Researcher: The target is a DUF6482 family protein from Pseudomonas aeruginosa: MNMQDLAGRVQAGHIDALHLVSLEGGIYVLEAQMGGRAYPVEDDLGQPVSLRSVEHARQVLRGLDRVPVSLVS

The starting antibody Fv, numbered sequentially along each chain, is: VH: QVQLVQSGAEVKKPGSSVKVSCKASGGTFSKGLISWVRQAPGQGLEWMGGILLFDDTANYAQKFQGRVTITADESTSTAYMELSSLRSEDTAVYYCARVEYKRYGTSSHYWGRGTLVTVSS VL: DIQMTQSPSTLSASVGDRVTITCRASEGIYNILAWYQQKPGKAPKLLIYKASSLESGVPSRFSGSRSGTEFTLTISSLQPDDFATYYCQQKYSKSSTFGGGTKVEIK

Predicted structure:
């Protein structure tokens, strides 16, 4: 799902959690947990949105405060 | 599964450059990160840098900033590490490793067999 | 860069011993630490990710734990196949770093 879709689903109460999946070298991918399944958060080209730090992730997610965020490697 | 095939051993003179290749087979090349780790004879592991394949973001260890360039070519599923201004201390086995994103908060981790680069005076 | 201080550098042990290896990070890295095993002439092999999660196919005698910035790899009962060198790696920062390594030798 893209960021716009994620925001709408958060507002609708469909998202159980957001996970930061660590790759390596300070690079993270964002997953949305919904209905017992994990969905990568993607850009408009269908590629996973990459996050450069935990702080960068908090900035990107500032408007999504209703959903718990956990760090997963 | 995913296999990483690295280019062959090289012997280089001080002051020159070396470019090591790492070809991935299997998996989805664009959904991962390739990192480069070296190991001098009898020494520990040293992280050099990595490249995120789906947006070409590269990060480098501070020690190598300015001497190392990591690139990728999606059309050939190959990553490259180029180290310039070689010194005898750069003699090492150079490994590539792939970290592949998977759903459910997991990732896969695969290593190449290593490439020996010898820098002789 | 975040320094990973790994200890001991060398450890002599016998089959059946409980082995404990420690890495300390110079600053907070959350749980974004991995442990690797390496045998001579071979590439490293991932054992533990997320500080305490066991990689698929790794024997359950391996475990990892975290207390603040201190991380521990434990082998509950050392086997002949476990004589190797072990490394920790923090994957948290843009400049990832390894610990100096711990060689586990036959006593």
């Amino acid at each position: 799902m893209n960021m716009q879709d994620l925001a709408g689903r958060v507002q609708a109460g469909h998202i159980d959690a957001l996970h930061l999946v660590s790759l390596e070298g300070g690079i993270y991918v964002l997953e949305a947990q919904m209905g017992g399944r994990a969905y990568p958060v993607e850009d408009d080209l269908g590629q996973p949105v990459s996050l450069r730090s935990v702080e960068h992730a908090r900035q990107v997610l500032r408007g999504l405060d209703r959903v718990p965020v956990s760090l997963v490697s | 599964q995913v296999q990483l095939v690295q280019s062959g051993a090289e012997v280089k003179k001080p002051g020159s450059s070396v470019k090591v290749s790492c070809k991935a087979s299997g998996g989805t090349f664009s959904k991962g990160l390739i990192s480069w780790v070296r190991q001098a004879p009898g020494q520990g592991l040293e992280w050099m840098g990595g490249i995120l394949l789906f947006d070409d973001t590269a990060n480098y260890a501070q020690k190598f900033q300015g001497r190392v360039t990591i690139t990728a070519d999606e059309s050939t599923s190959t990553a490259y590490m180029e180290l310039s201004s070689l010194r005898s201390e750069d003699t090492a086995v150079y490994y590539c490793a792939r970290v592949e994103y998977k759903r459910y908060g997991t990732s896969s981790h695969y290593w190449g067999r290593g490439t020996l680069v010898t820098v002789s005076s | 860069d975040i320094q990973m201080t790994q200890s001991p550098s060398t450890l002599s042990a016998s089959v059946g011993d409980r082995v404990t290896i420690t890495c300390r990070a110079s600053e907070g890295i959350y749980n974004i630490l991995a442990w690797y095993q390496q045998k001579p002439g071979k590439a490293p092999k991932l054992l533990i990710y997320k500080a305490s999660s066991l990689e698929s196919g790794v024997p359950s005698r391996f475990s990892g734990s975290r207390s603040g910035t201190e991380f521990t790899l434990t082998i509950s009962s050392l086997q002949p196949d476990d004589f190797a060198t072990y490394y920790c790696q923090q994957k948290y920062s843009k400049s990832s770093t390894f610990g100096g390594g711990t060689k586990v030798e036959i006593k």

Modeller: The structures and binding effects here are plausible, but all are computed, not measured.

Researcher: The first trial mutates the light chain: Y to F at position 30, S to Y at 93 and S to Q at 96. What happens?

Modeller: It is predicted to bind far worse than the start, which remains our reference. Originally, light Y30 rests against target L71, and light S93 in CDR-L3 makes a backbone hydrogen bond with target G26. The variant has no reliable pose, so the cause is unclear.

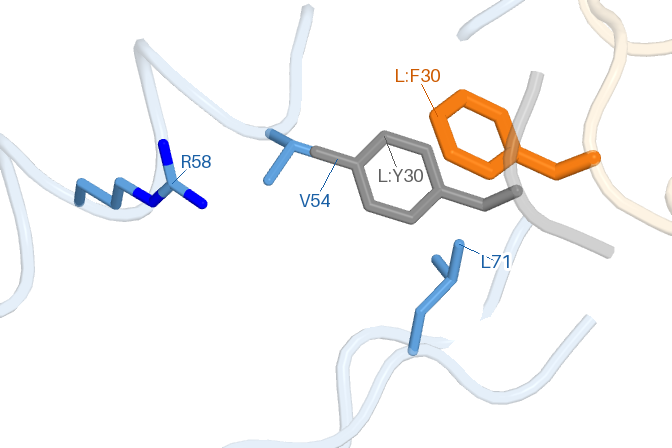
Light Y to F at position 30 with target V54, R58 and L71 (old side chain gray, new orange, target blue). Here and below, any dashes link polar atoms that lie close in one sampled model; the text goes by what most predictions agree on, which may be fewer bonds.

Researcher: What about heavy L to E at position 33 and V to M at 99?

Modeller: Predicted binding is far worse, without a dependable pose. Both original residues pack against target L23 and E24, and heavy L33 also meets target I27. A glutamate beside those greasy side chains and another acid is a plausible, unproven culprit.

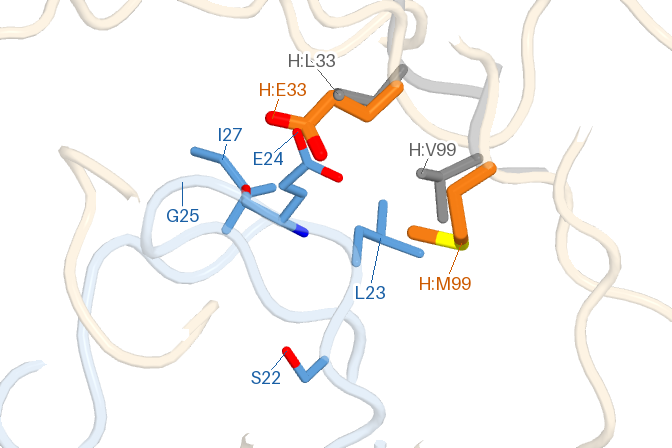
Both heavy mutations, overlaid on the reference pose, with target L23, E24 and I27.

Researcher: And heavy S to Y at position 107, with light S to Q at 93?

Modeller: This too is predicted to bind far worse, with no trustworthy pose. Heavy S107 only grazes target S22 and L23. Both serines become larger residues, so crowding is possible.

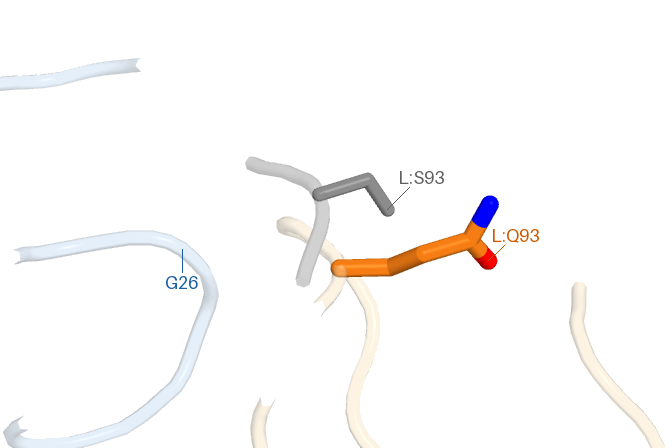
Light S to Q at position 93 with target G26.

Researcher: Next, light Y to D at position 30 and Y to R at 92?

Modeller: The pair is predicted to bind worse. Light D30 hardly reaches target L71, though light R92 keeps the backbone hydrogen bond to target Y28. Elsewhere, light K91 loses its salt bridge to target E24.

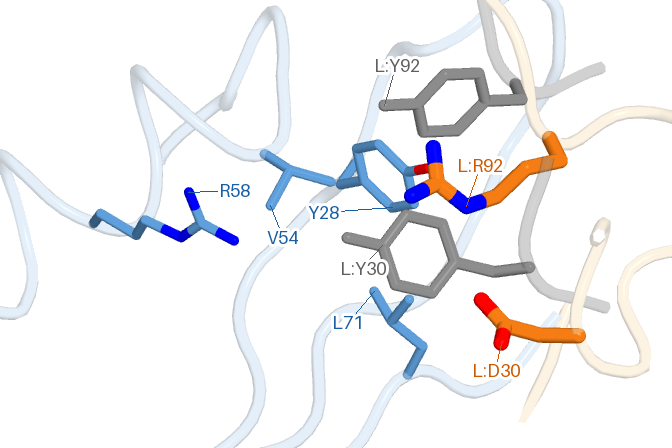
Both light mutations with target Y28, V54, R58 and L71.

Researcher: How about heavy F to D at position 54 and Y to L at 101, plus light I to L at 32?

Modeller: The prediction is worse binding. Heavy D54 gives up the ring's packing against target Q47, P48 and S50. Heavy L101 touches target L23 and V29 but cannot replace the tyrosine's hydrogen bond to target E31. Light L32 shifts from target Y28 and L71 to S22. Losing both rings probably outweighs the new contacts.

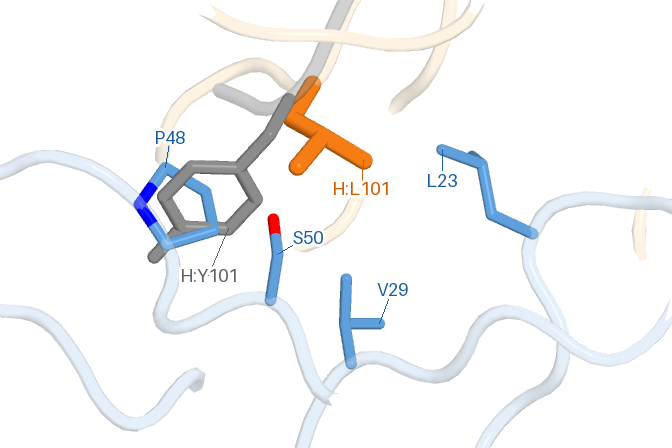
Heavy Y to L at position 101, the old binder overlaid on the new pose, with target L23 and V29.

Researcher: Suppose we take heavy R to K at position 103, with light Y to G at 49 and S to P at 93?

Modeller: That is predicted to bind far worse, and its pose is uncertain. Heavy R103 normally hydrogen-bonds to the backbone of target A38, while light Y49 skims target S73. Proline lacks an amide hydrogen and restricts the loop, which could disturb the backbone pairing with target G26.

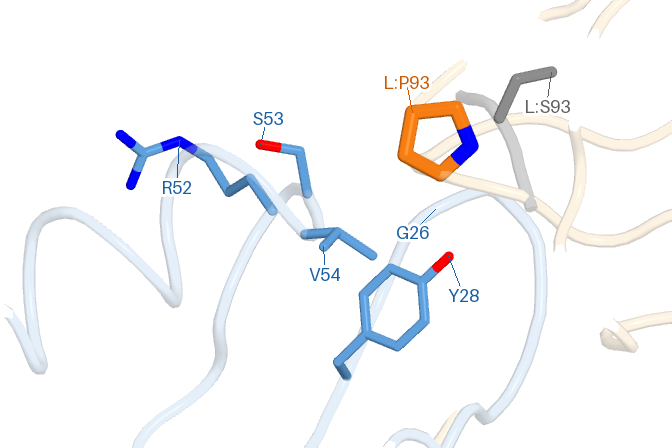
Light S to P at position 93, overlaid on the reference pose, with target G26 and Y28.

Researcher: And heavy Y to F at position 101 and R to T at 103, with light Y to F at 49?

Modeller: Binding is predicted to be worse. Heavy F101 still packs well but lacks the hydroxyl that bonds to target E31. Heavy T103 removes a positive charge near target R37, yet loses the bond to target A38. Light F49 makes no lasting contact. The missing hydrogen bonds may explain the decline.

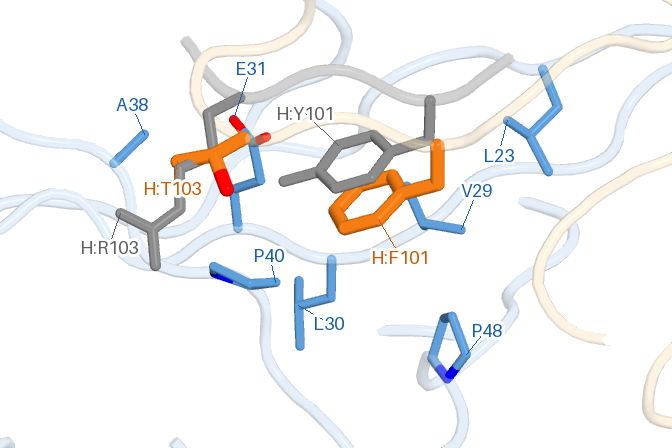
Both heavy mutations with target V29, E31, A38 and P40.

Researcher: What of heavy F to L at position 54 and G to Y at 105, with light S to T at 93?

Modeller: This combination is predicted to bind worse. Heavy L54 keeps target Q47 and P48 but loses S50, and light T93 preserves the backbone bond. Heavy positions 104 and 105 both lose their backbone hydrogen bonds to target E31, perhaps because CDR-H3 shifts.

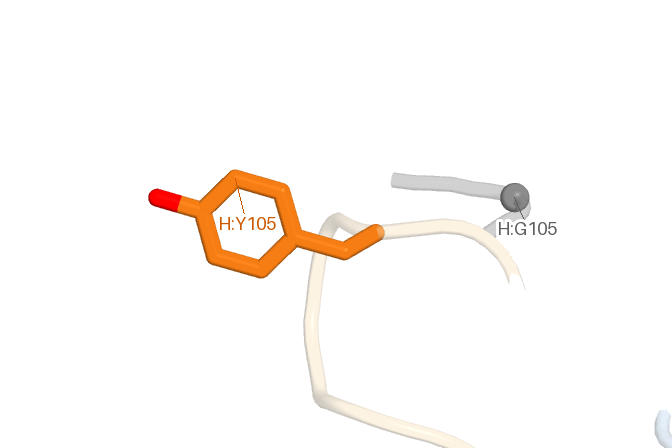
Heavy G to Y at position 105, the old binder overlaid on the new pose, with no target residue close enough to draw.

Researcher: Now heavy L to Y at position 52 and Y to A at 101, plus light S to L at 93?

Modeller: Far worse binding is predicted, with no credible pose. Heavy L52 ordinarily sits against target I27. Alanine is too short to replace heavy Y101 across target V21, V29, E31 and P40, though any of the mutations could be responsible.

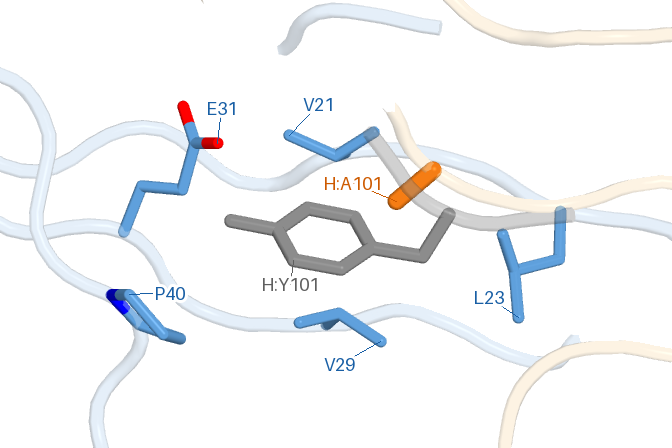
Heavy Y to A at position 101, overlaid on the reference pose, with target V21, V29, E31 and P40.

Researcher: What about light Y to D at position 30 with S to N at 93?

Modeller: It is predicted to bind better and becomes the reference. Light D30 packs against target L71, and light N93 retains the backbone bond to target G26. Heavy N59 gains contact with target I27 and a hydrogen bond to the backbone of target R52, while the light K91 salt bridge disappears. A subtle repositioning may be the benefit. Light D30 also appeared in the fourth trial, so its companion mutation seems to matter.

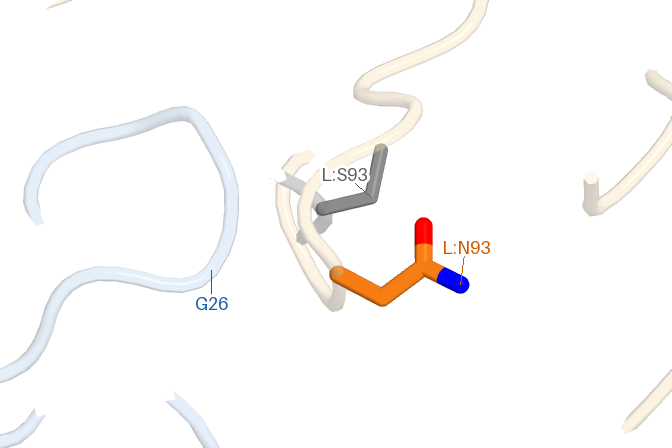
Light S to N at position 93 with target G26.

Researcher: From there, heavy D to N at position 55 and A to I at 58, with light K to E at 94?

Modeller: Predicted binding is better again, and all three carry forward. Heavy N55 keeps the hydrogen bond to target S50, and neighbouring heavy T57 adds another, possibly securing CDR-H2. Heavy I58 has no persistent contact and light E94 only brushes target G25 and G26, leaving their contributions unexplained.

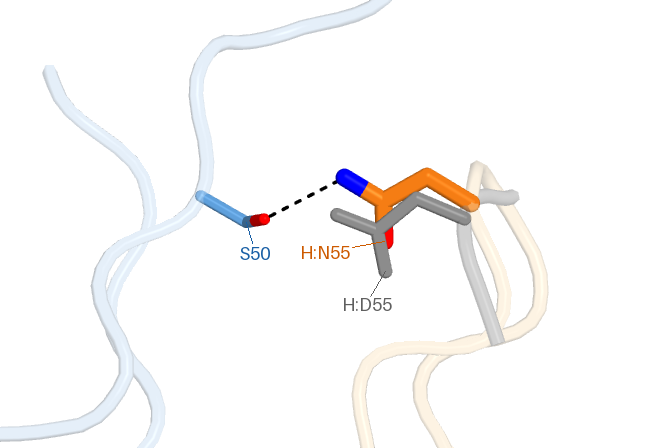
Heavy D to N at position 55 with target S50.

Researcher: And heavy G to R at position 105, while reverting light D to Y at 30 and N to S at 93?

Modeller: The variant is predicted to bind far worse. Heavy R105 gains a salt bridge to target E31, a hydrogen bond to H19 and packing against V21 and V72. The reverted residues keep their contacts and the light K91 salt bridge returns, though heavy N59 leaves target I27 and heavy Y104 leaves A38. These contacts hardly explain so large a drop.

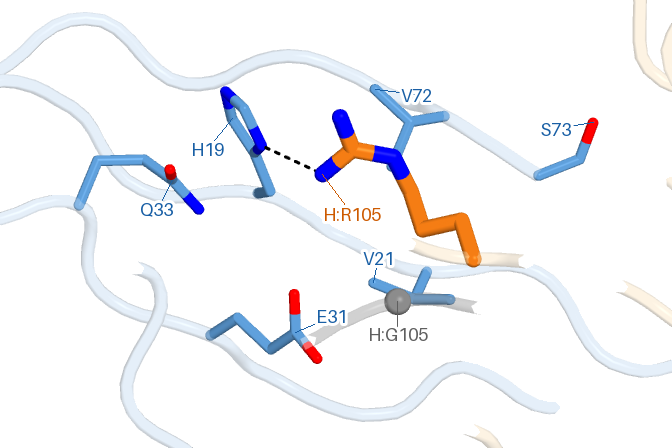
Heavy G to R at position 105 with target H19, V21, E31 and V72.

Researcher: How do heavy T to K at position 57, Y to F at 104 and G to S at 105 fare?

Modeller: They are predicted to bind worse. Heavy F104 still packs against target A38, and heavy S105 meets target S73. Heavy K57, however, loses threonine's hydrogen bond to target S50 and its packing against target R52, whose positive charge may repel lysine.

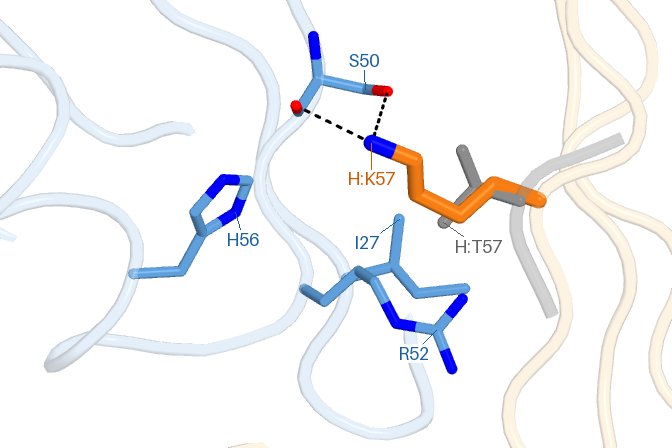
Heavy T to K at position 57 with target I27, S50 and R52.

Researcher: What about heavy G to Y at position 105, with light N to D at 31 and Y to T at 49?

Modeller: This is predicted to bind better, giving a new reference. Heavy Y105 covers target V21 and V72, a hydrophobic patch glycine could scarcely reach. Light D31 and T49 remain peripheral, but light K50 gains packing against target V72 and a hydrogen bond to the backbone of L71. The same tyrosine missed this patch in the eighth trial, so its value probably depends on the surrounding sequence.

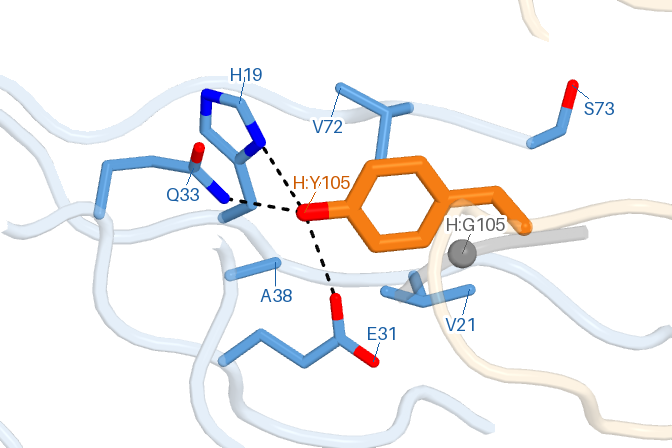
Heavy G to Y at position 105 with target V21 and V72.

Researcher: And heavy S to L at position 35, N to Y at 59 and Y to N at 105?

Modeller: Predicted binding is far worse. Heavy S35 and W47 lose their hydrogen bonds to target E24. Heavy Y59 forfeits the bonds to the backbones of target G25 and R52, and heavy N105 largely uncovers the valine patch. New light-chain bonds to target E24 apparently cannot compensate.

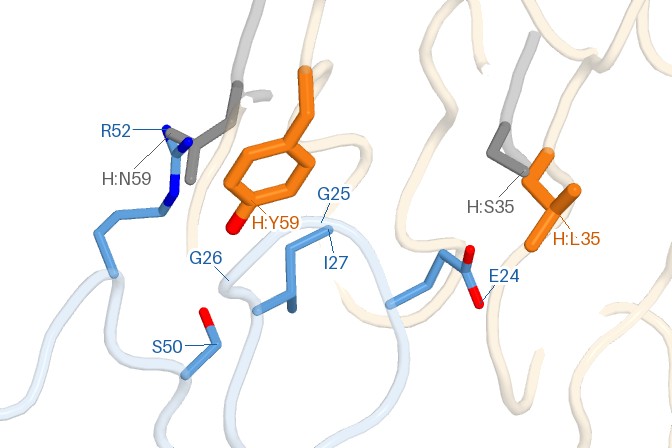
The mutations at heavy positions 35 and 59 with target E24, G25, I27 and R52.

Researcher: Which design is best overall?

Modeller: The one combining the tenth, eleventh and fourteenth trials, predicted to bind far better than the start, with a confidently modelled interface: VH: QVQLVQSGAEVKKPGSSVKVSCKASGGTFSKGLISWVRQAPGQGLEWMGGILLFNDTINYAQKFQGRVTITADESTSTAYMELSSLRSEDTAVYYCARVEYKRYYTSSHYWGRGTLVTVSS VL: DIQMTQSPSTLSASVGDRVTITCRASEGIDDILAWYQQKPGKAPKLLITKASSLESGVPSRFSGSRSGTEFTLTISSLQPDDFATYYCQQKYNESSTFGGGTKVEIK

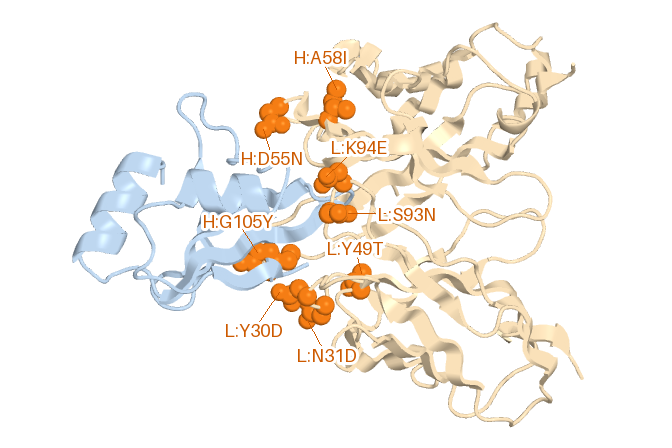
The final complex, target pale blue and binder pale orange, with mutated side chains as orange spheres.

Researcher: So what does this target want?

Modeller: No mutation was tested alone, but the predictions favor hydrogen-bond donors around target E24, at heavy S35 and W47 and light Q89. The light K91 salt bridge appears dispensable. They favor hydrophobic heavy L33, L52 and V99 against target L23 and I27, and heavy F54 against P48. Tyrosine suits heavy 101, combining packing with a bond to target E31, and, in this background, heavy 105 over target V21 and V72. Compact polar residues suit heavy 55, 57 and 59, bonding to target S50 and nearby backbone, and light 93 beside target G26.

The predictions argue against bulky residues or proline at light 93, new charges at heavy 33 or 57, and giving up the ring or hydroxyl of heavy Y101.